The binder covers a largely hydrophobic surface of a thiamine-binding protein from the TACK group, where a helix lies beside several strands and their adjoining loops. All structures and binding changes here come from computation, and none has been measured at the bench.

Target: MIVAQIAVVPIGTSSTSISSFVAEAIKALRRLGDVKYSLTPMGTVLEASDLDSLLRAVKACHESLFKAGAKRVYTLLLIDDRRDVERGMQDKVRSVEGKLDKQG

Starting minibinder, 68 residues: SSPAEELREEAEEILEEARRSGDPIEIQVAEYMAGLYALLVARGLASEVSASDLRDSYEEVARVEREQ

Backbone model:
């Protein structure tokens, strides 16, 4: 399970016809359909089953701004790729077997 | 006033309008745009967008979300 935060911003634009770039990225995510998205104060949150589907969504967002006429795009991507389900179980087992965890 | 201050003021005004409306879509999009503005300022990019661009983007994103 991958959760990511993406922001795409056109740089150096002053035209009102370009002010809709963020909306174009959201439309691109809807058309692609590979990932779930949510608009949050931390940016666009993406939920993806794997890295390949996530990166397809990232590329679609980034490219959508160029297709809409941007000449420079600033993209920030933060990825949380959670594959450590057993760490939660190990922490619980370590707490029981070794007394309490390091806080207790 | 600086570009960062102009963007901050516009974002706050949009947020206040959205919260006063009580419309969940308007509030969600206004908070999203405020977060995007904060990112631009933090990265030294406030001069690359205008306050009117921020407002126009808010309106279009709200329209797109509402069409769902």
């Amino acid at each position: 399970m991958i959760v990511a935060q993406i922001a795409v911003v056109p740089i150096g634009t002053s035209s009102t016809s370009i002010s809709s770039f963020v909306a174009e990225a959201i439309k691109a995510l809807r058309r692609l359909g590979d990932v779930k998205y949510s608009l949050t104060p931390m940016g666009t949150v993406l939920e993806a089953s794997d890295l390949d589907s996530l990166l397809r969504a990232v590329k679609a967002c980034h490219e959508s701004l160029f297709k809409a006429g941007a000449k420079r795009v600033y993209t920030l991507l933060l990825i949380d790729d959670r594959r450590d389900v057993e760490r939660g179980m190990q922490d619980k087992v370590r707490s029981v077997e070794g007394k309490l965890d390091k806080q207790g | 006033s600086s570009p960062a201050e102009e963007l901050r003021e516009e974002a706050e005004e949009i947020l206040e309008e959205a919260r006063r409306s009580g419309d969940p879509i308007e509030i969600q999009v206004a908070e999203y745009m405020a977060g995007l503005y904060a990112l631009l300022v933090a990265r030294g990019l406030a001069s690359e967008v205008s306050a009117s661009d921020l407002r126009d983007s808010y309106e279009e994103v709200a329209r797109v979300e509402r069409e769902q």

The binder's second helix lies mainly against the target's strands, and its third follows the target helix from V22 to R30. Each design is made from the template, the best sequence so far.

If V64L is introduced, binding is predicted to improve. On the third helix, valine touches target K27 and makes a backbone hydrogen bond to target R30. Leucine keeps both and also reaches target A23 and I26, so its extra length probably covers this helix face better. V64L enters the template.

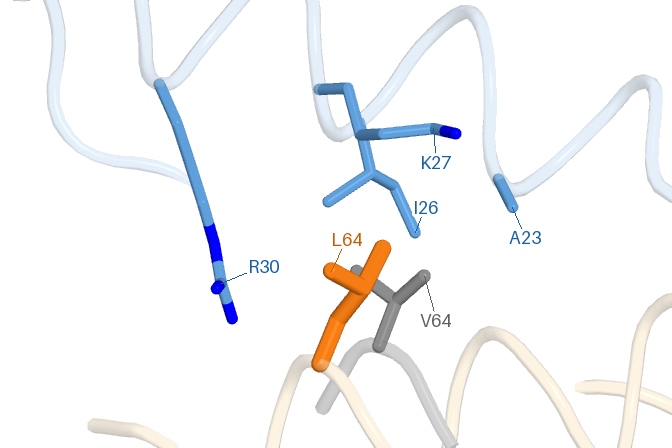
V64L beside target A23, I26, K27 and R30, with the old side chain gray, the new one orange and target residues blue. Dashes in these pictures mark polar contacts in a single prediction; only those that persist from model to model count as bonds in the text.

Incorporating L39D+D53T leaves predicted affinity about the same. On the second helix, aspartate gives up the leucine's contact with target L76, while threonine on the third settles against target S19 and F21. A loss and a gain may be cancelling, and the template stays as it is.

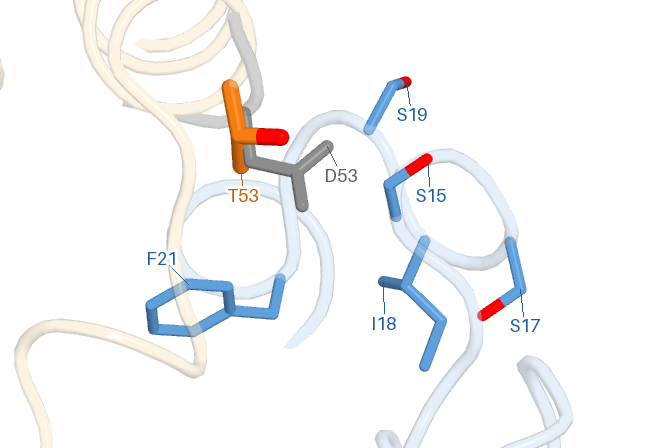
D53T with target S15, S17, I18, S19 and F21.

Between the template and the Y32F variant, the better predicted binder is the template. From the second helix, Y32 nestles among target V22, L39, G43 and T44 and hydrogen-bonds to T44. Phenylalanine retains much of the packing but lacks the hydroxyl, which suggests that this bond matters.

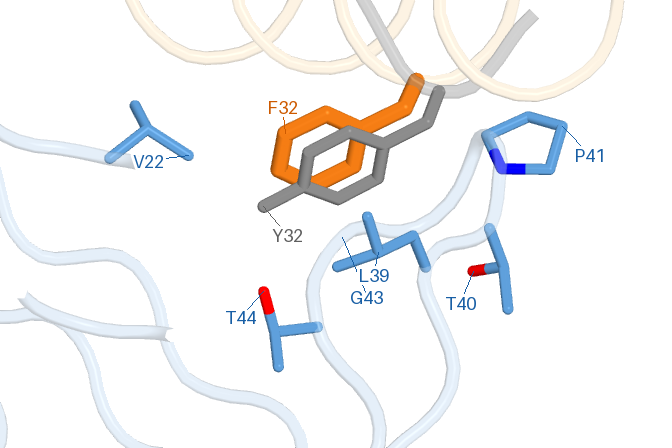
Y32F among target V22, L39, T40, G43 and T44.

Introduced into the template, E48D+D56E produces a large loss in computed binding. In the template, loop residue E48 rests on target I11 and hydrogen-bonds to the target G12 backbone, while D56 on the third helix engages target S19 and S20. Both charges are preserved, so side-chain length may matter, but the variant has no reliable placement to show which mutation is responsible.

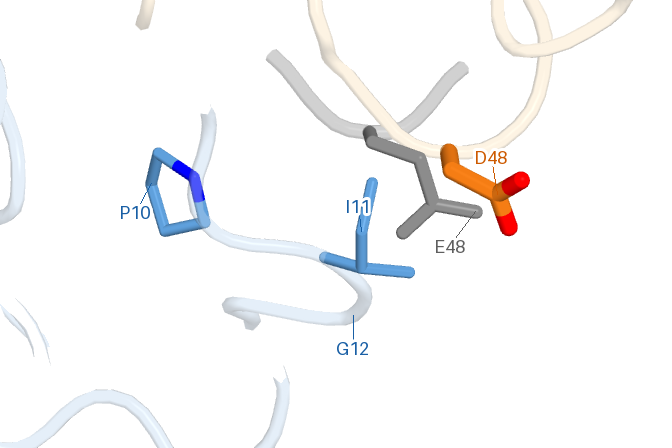
E48D near target P10, I11 and G12.

The Y32D variant is predicted to associate far less readily than the template, and its position on the target is uncertain. Aspartate removes the ring and would put a charge beside target V22 and L39, where shedding water is likely to be costly.

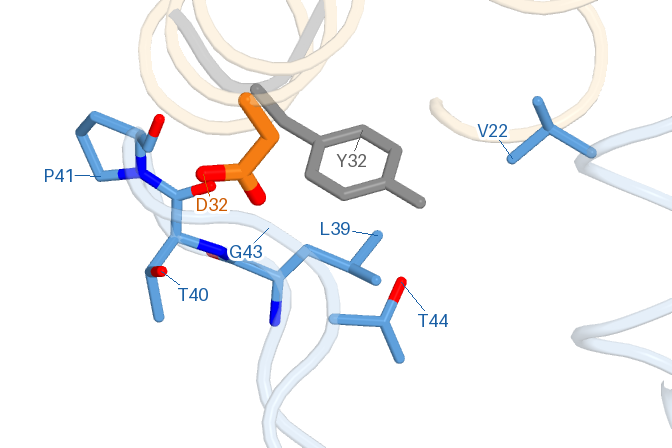
Y32D laid onto the template's pose, with target V22, L39 and T44.

With Y32V+E65W, the computed verdict is a severe impairment. No dependable complex emerges. Valine cannot supply the tyrosine's bond to target T44, and tryptophan removes a third-helix carboxylate that pairs with target R30 and hydrogen-bonds to target Y37. Either loss could contribute.

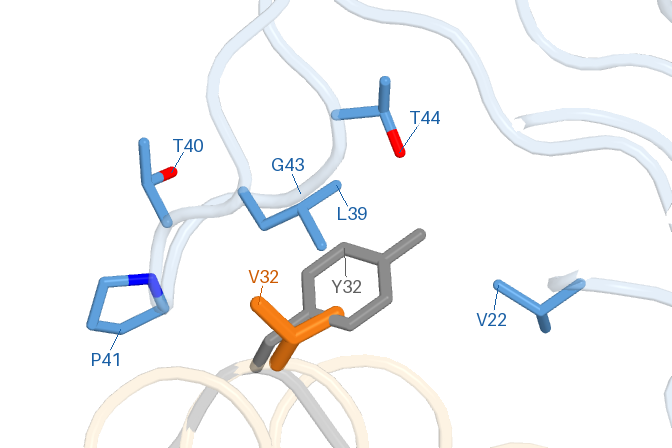
Y32V overlaid on the template's pose, near target V22, L39 and T44.

Incorporating Y32D+L64V is expected to reduce affinity sharply. The binding mode is unresolved, but the result fits the earlier designs: aspartate at binder position 32 is damaging alone, and valine undoes the extension toward target A23 and I26.

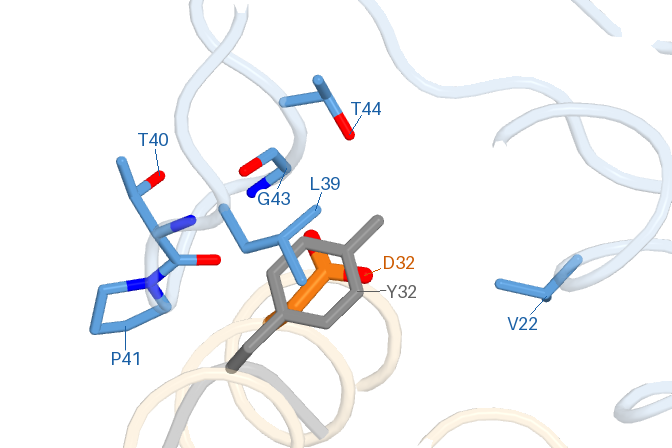
Y32D with target V22, L39, G43 and T44.

Of the template and Y32M+Q68M, the prediction strongly prefers the template. The variant cannot be placed with confidence. Methionine is hydrophobic, but it offers neither the ring and hydroxyl of Y32 nor the amide of the binder's terminal Q68, a residue that hydrogen-bonds to target Y37.

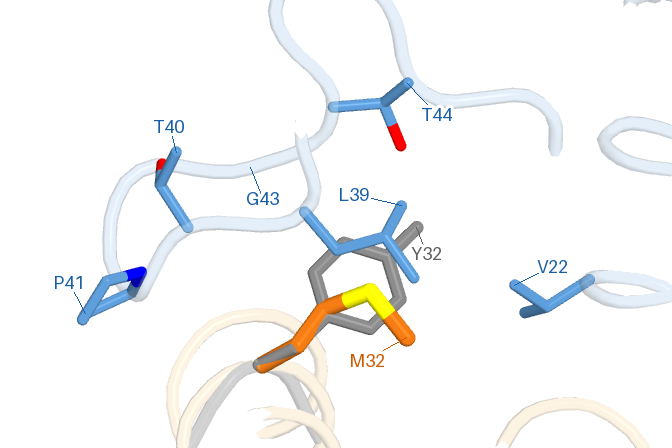
Y32M superimposed on the template's pose, beside target V22, L39 and T44.

Placed in the template, L45F produces a loss in predicted binding. This loop leucine leans on target Y74, and phenylalanine adds target I11. Elsewhere some contacts form, while binder R43 loses target L76 and binder V49 loses target F21. The larger ring may shift its neighbours, though the contacts do not clearly explain the loss.

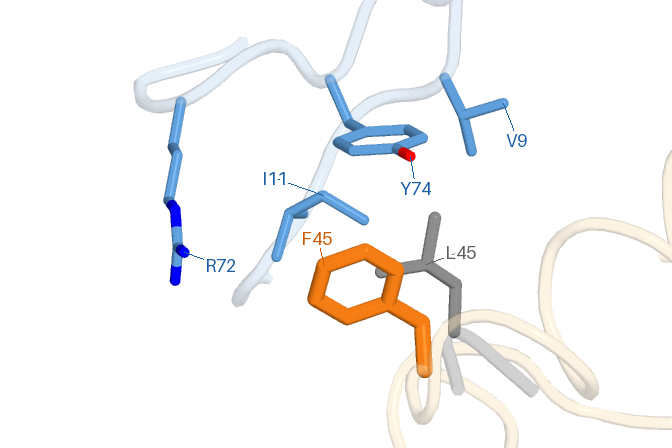
L45F with target V9, I11, R72 and Y74.

The L64E+Q68L variant is modelled as binding far less readily than the template. Glutamate forms salt bridges with target K27 and R30 but abandons target A23 and I26. Leucine at the binder's end still touches target R30 but loses the hydrogen bond to target Y37. The new charge pairs apparently cannot repay these losses.

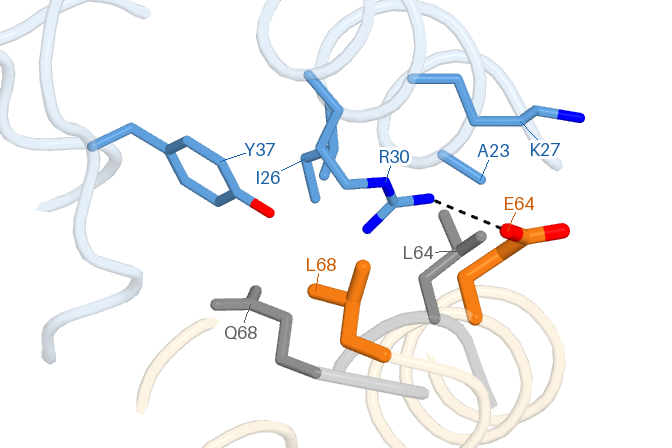
L64E+Q68L along target A23, I26, K27, R30 and Y37.

If Y32S+L40Y is introduced, predicted binding is greatly impaired. On the second helix, the new Y40 keeps the leucine's contact with target V9 and adds target F21. Serine, however, retains only target L39 of the partners of Y32, and that emptied site is the likelier cause.

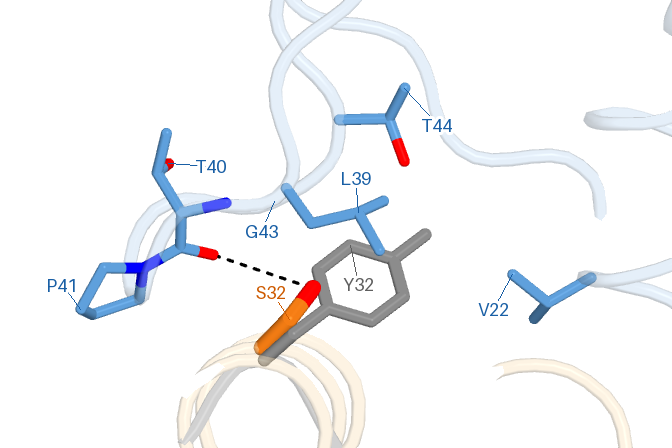
Y32S facing target V22, L39, G43 and T44.

Incorporating Q28R+L36F is predicted to boost affinity. Both sit on the second helix. Arginine loses the glutamine's hydrogen bond to the target L39 backbone. Where L36 only grazes target F21 and V22, phenylalanine packs against both and against target V9. Better filling of this hydrophobic patch plausibly explains the gain, although neither mutation is tested alone. Both join the template.

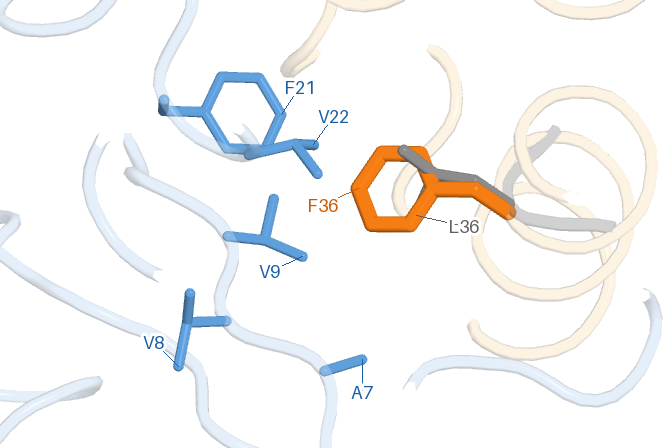
L36F among target A7, V8, V9, F21 and V22.

Between the template and R20A+A62V, neither is clearly the better predicted binder. These positions, on the first and third helices, make no lasting contact with the target before or after mutation. The pair is not kept.

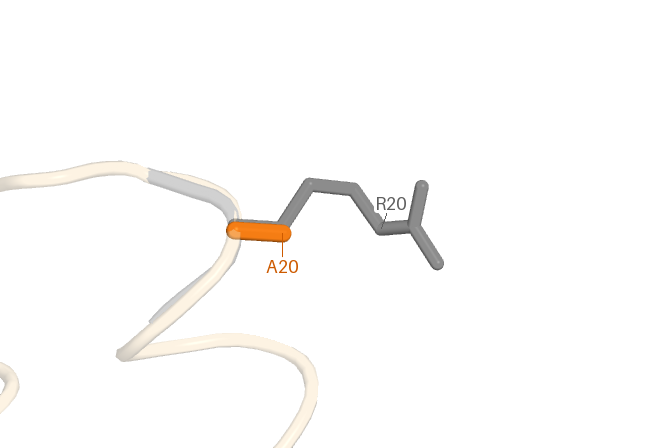
R20A, with no target residue close enough to draw.

Introducing Y32D+L40V produces a steep loss in computed binding, with no trustworthy pose. Valine may fall short of target V9, which L40 touches, but the earlier result for Y32D alone could account for the outcome.

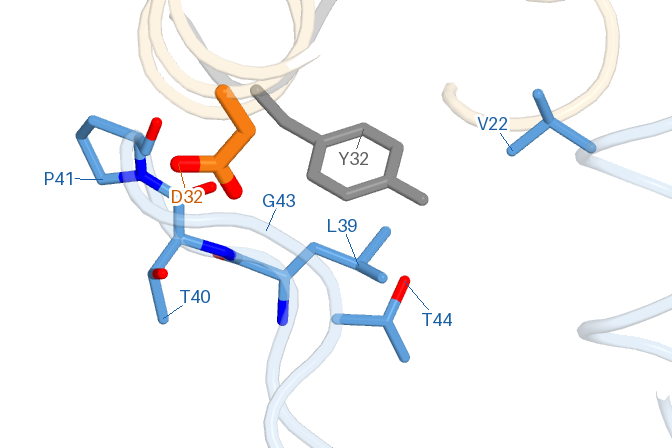
Y32D laid onto the template's pose, among target V22, L39, T40 and T44.

The G35V+E48T variant is expected to associate far less readily than the template. Its placement is uncertain, so any explanation is tentative. G35 on the second helix lies close to target P41, where valine may crowd the interface, and threonine may be too short to replace the E48 bond to the target G12 backbone.

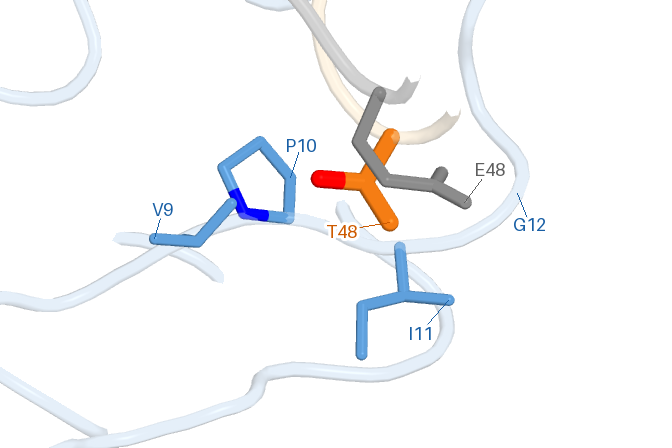
E48T beside target V9, P10, I11 and G12.

For F36Y+E65W, the predicted verdict is much weaker binding. Tyrosine gains a hydrogen bond to the target V8 backbone but loses target F21. Tryptophan lies against target Y37 and L39, giving up the glutamate's salt bridge to target R30 and hydrogen bond to target Y37. The cost could come from a hydroxyl in a hydrophobic patch, the lost polar links, or both.

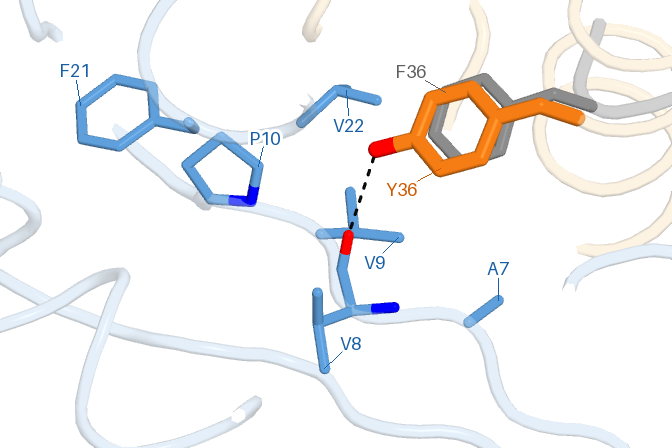
F36Y with target V8, V9, F21 and V22.

Incorporating R43Q+E48K greatly reduces modelled affinity. At the end of the second helix, glutamine preserves the arginine's hydrogen bond to target Y74 and adds contact with target L76. Lysine loses the bond to target G12 and only brushes target I11, while binder F36 and V49 both lose target F21. The contacts point toward E48K without isolating it.

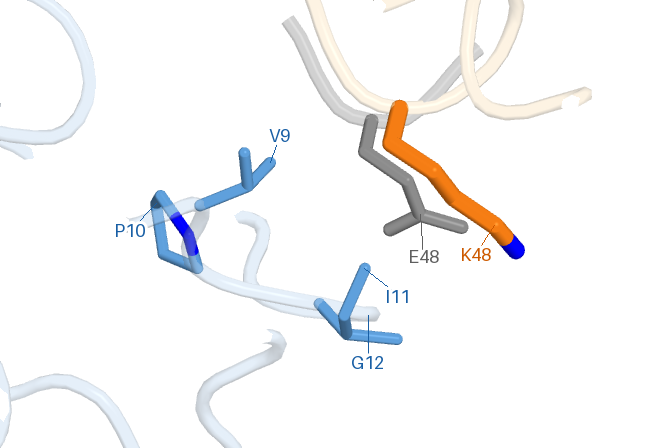
E48K near target V9, P10, I11 and G12.

Of the template and Y37A+L39F, the better predicted binder is the variant. Both mutations lie on the second helix, where position 37 has no stable target contact as either residue. At binder position 39, phenylalanine keeps target L76 and extends to target A7. Wider coverage of the strands is the likely benefit, though an indirect effect of Y37A remains possible. Both are kept.

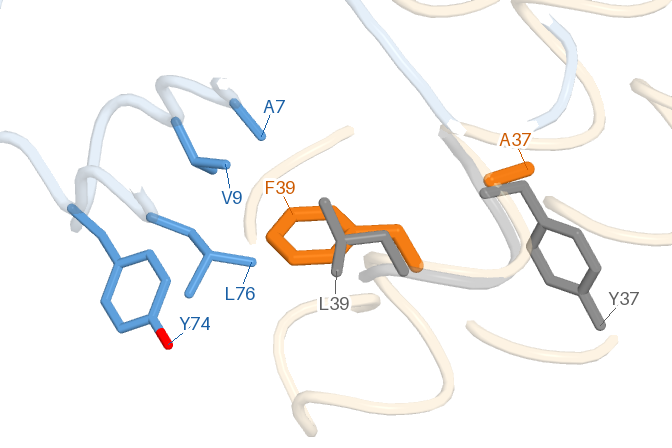
Y37A+L39F with target A7, V9, Y74 and L76.

The best design overall is this one, Q28R+L36F+Y37A+L39F+V64L. It is predicted to bind far better than the starting sequence, and its interface is modelled with confidence.

Final sequence: SSPAEELREEAEEILEEARRSGDPIEIRVAEYMAGFAAFLVARGLASEVSASDLRDSYEEVARLEREQ

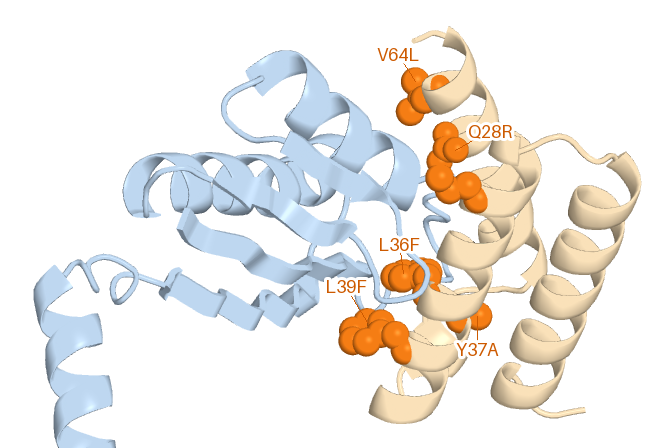
The final complex, with the target pale blue, the binder pale orange and side chains that differ from the start as orange spheres.

The predictions favor a binder that presents aromatic rings from its second helix. Y32 supplies both packing and a hydrogen bond to target T44, and every design that replaces it fares worse. Phenylalanines at binder positions 36 and 39, each gained alongside another mutation, cover target V9, F21 and V22 and target A7 and L76, respectively. On the third helix, V61 and a leucine at position 64 suit the nonpolar face formed by target A23 and I26.

Around this core, the favored designs keep their polar links: binder E48 to the target G12 backbone, R43 to target Y74, D56 to target S20, E60 to target K27, and E65 and Q68 to target Y37. None of these is tested alone. The predictions argue against a small or charged residue at binder position 32 and against phenylalanine at 45. On the weaker evidence of paired mutations, they also discourage replacing E48 or E65, adding a hydroxyl to F36, or trading the packing of L64 for salt bridges.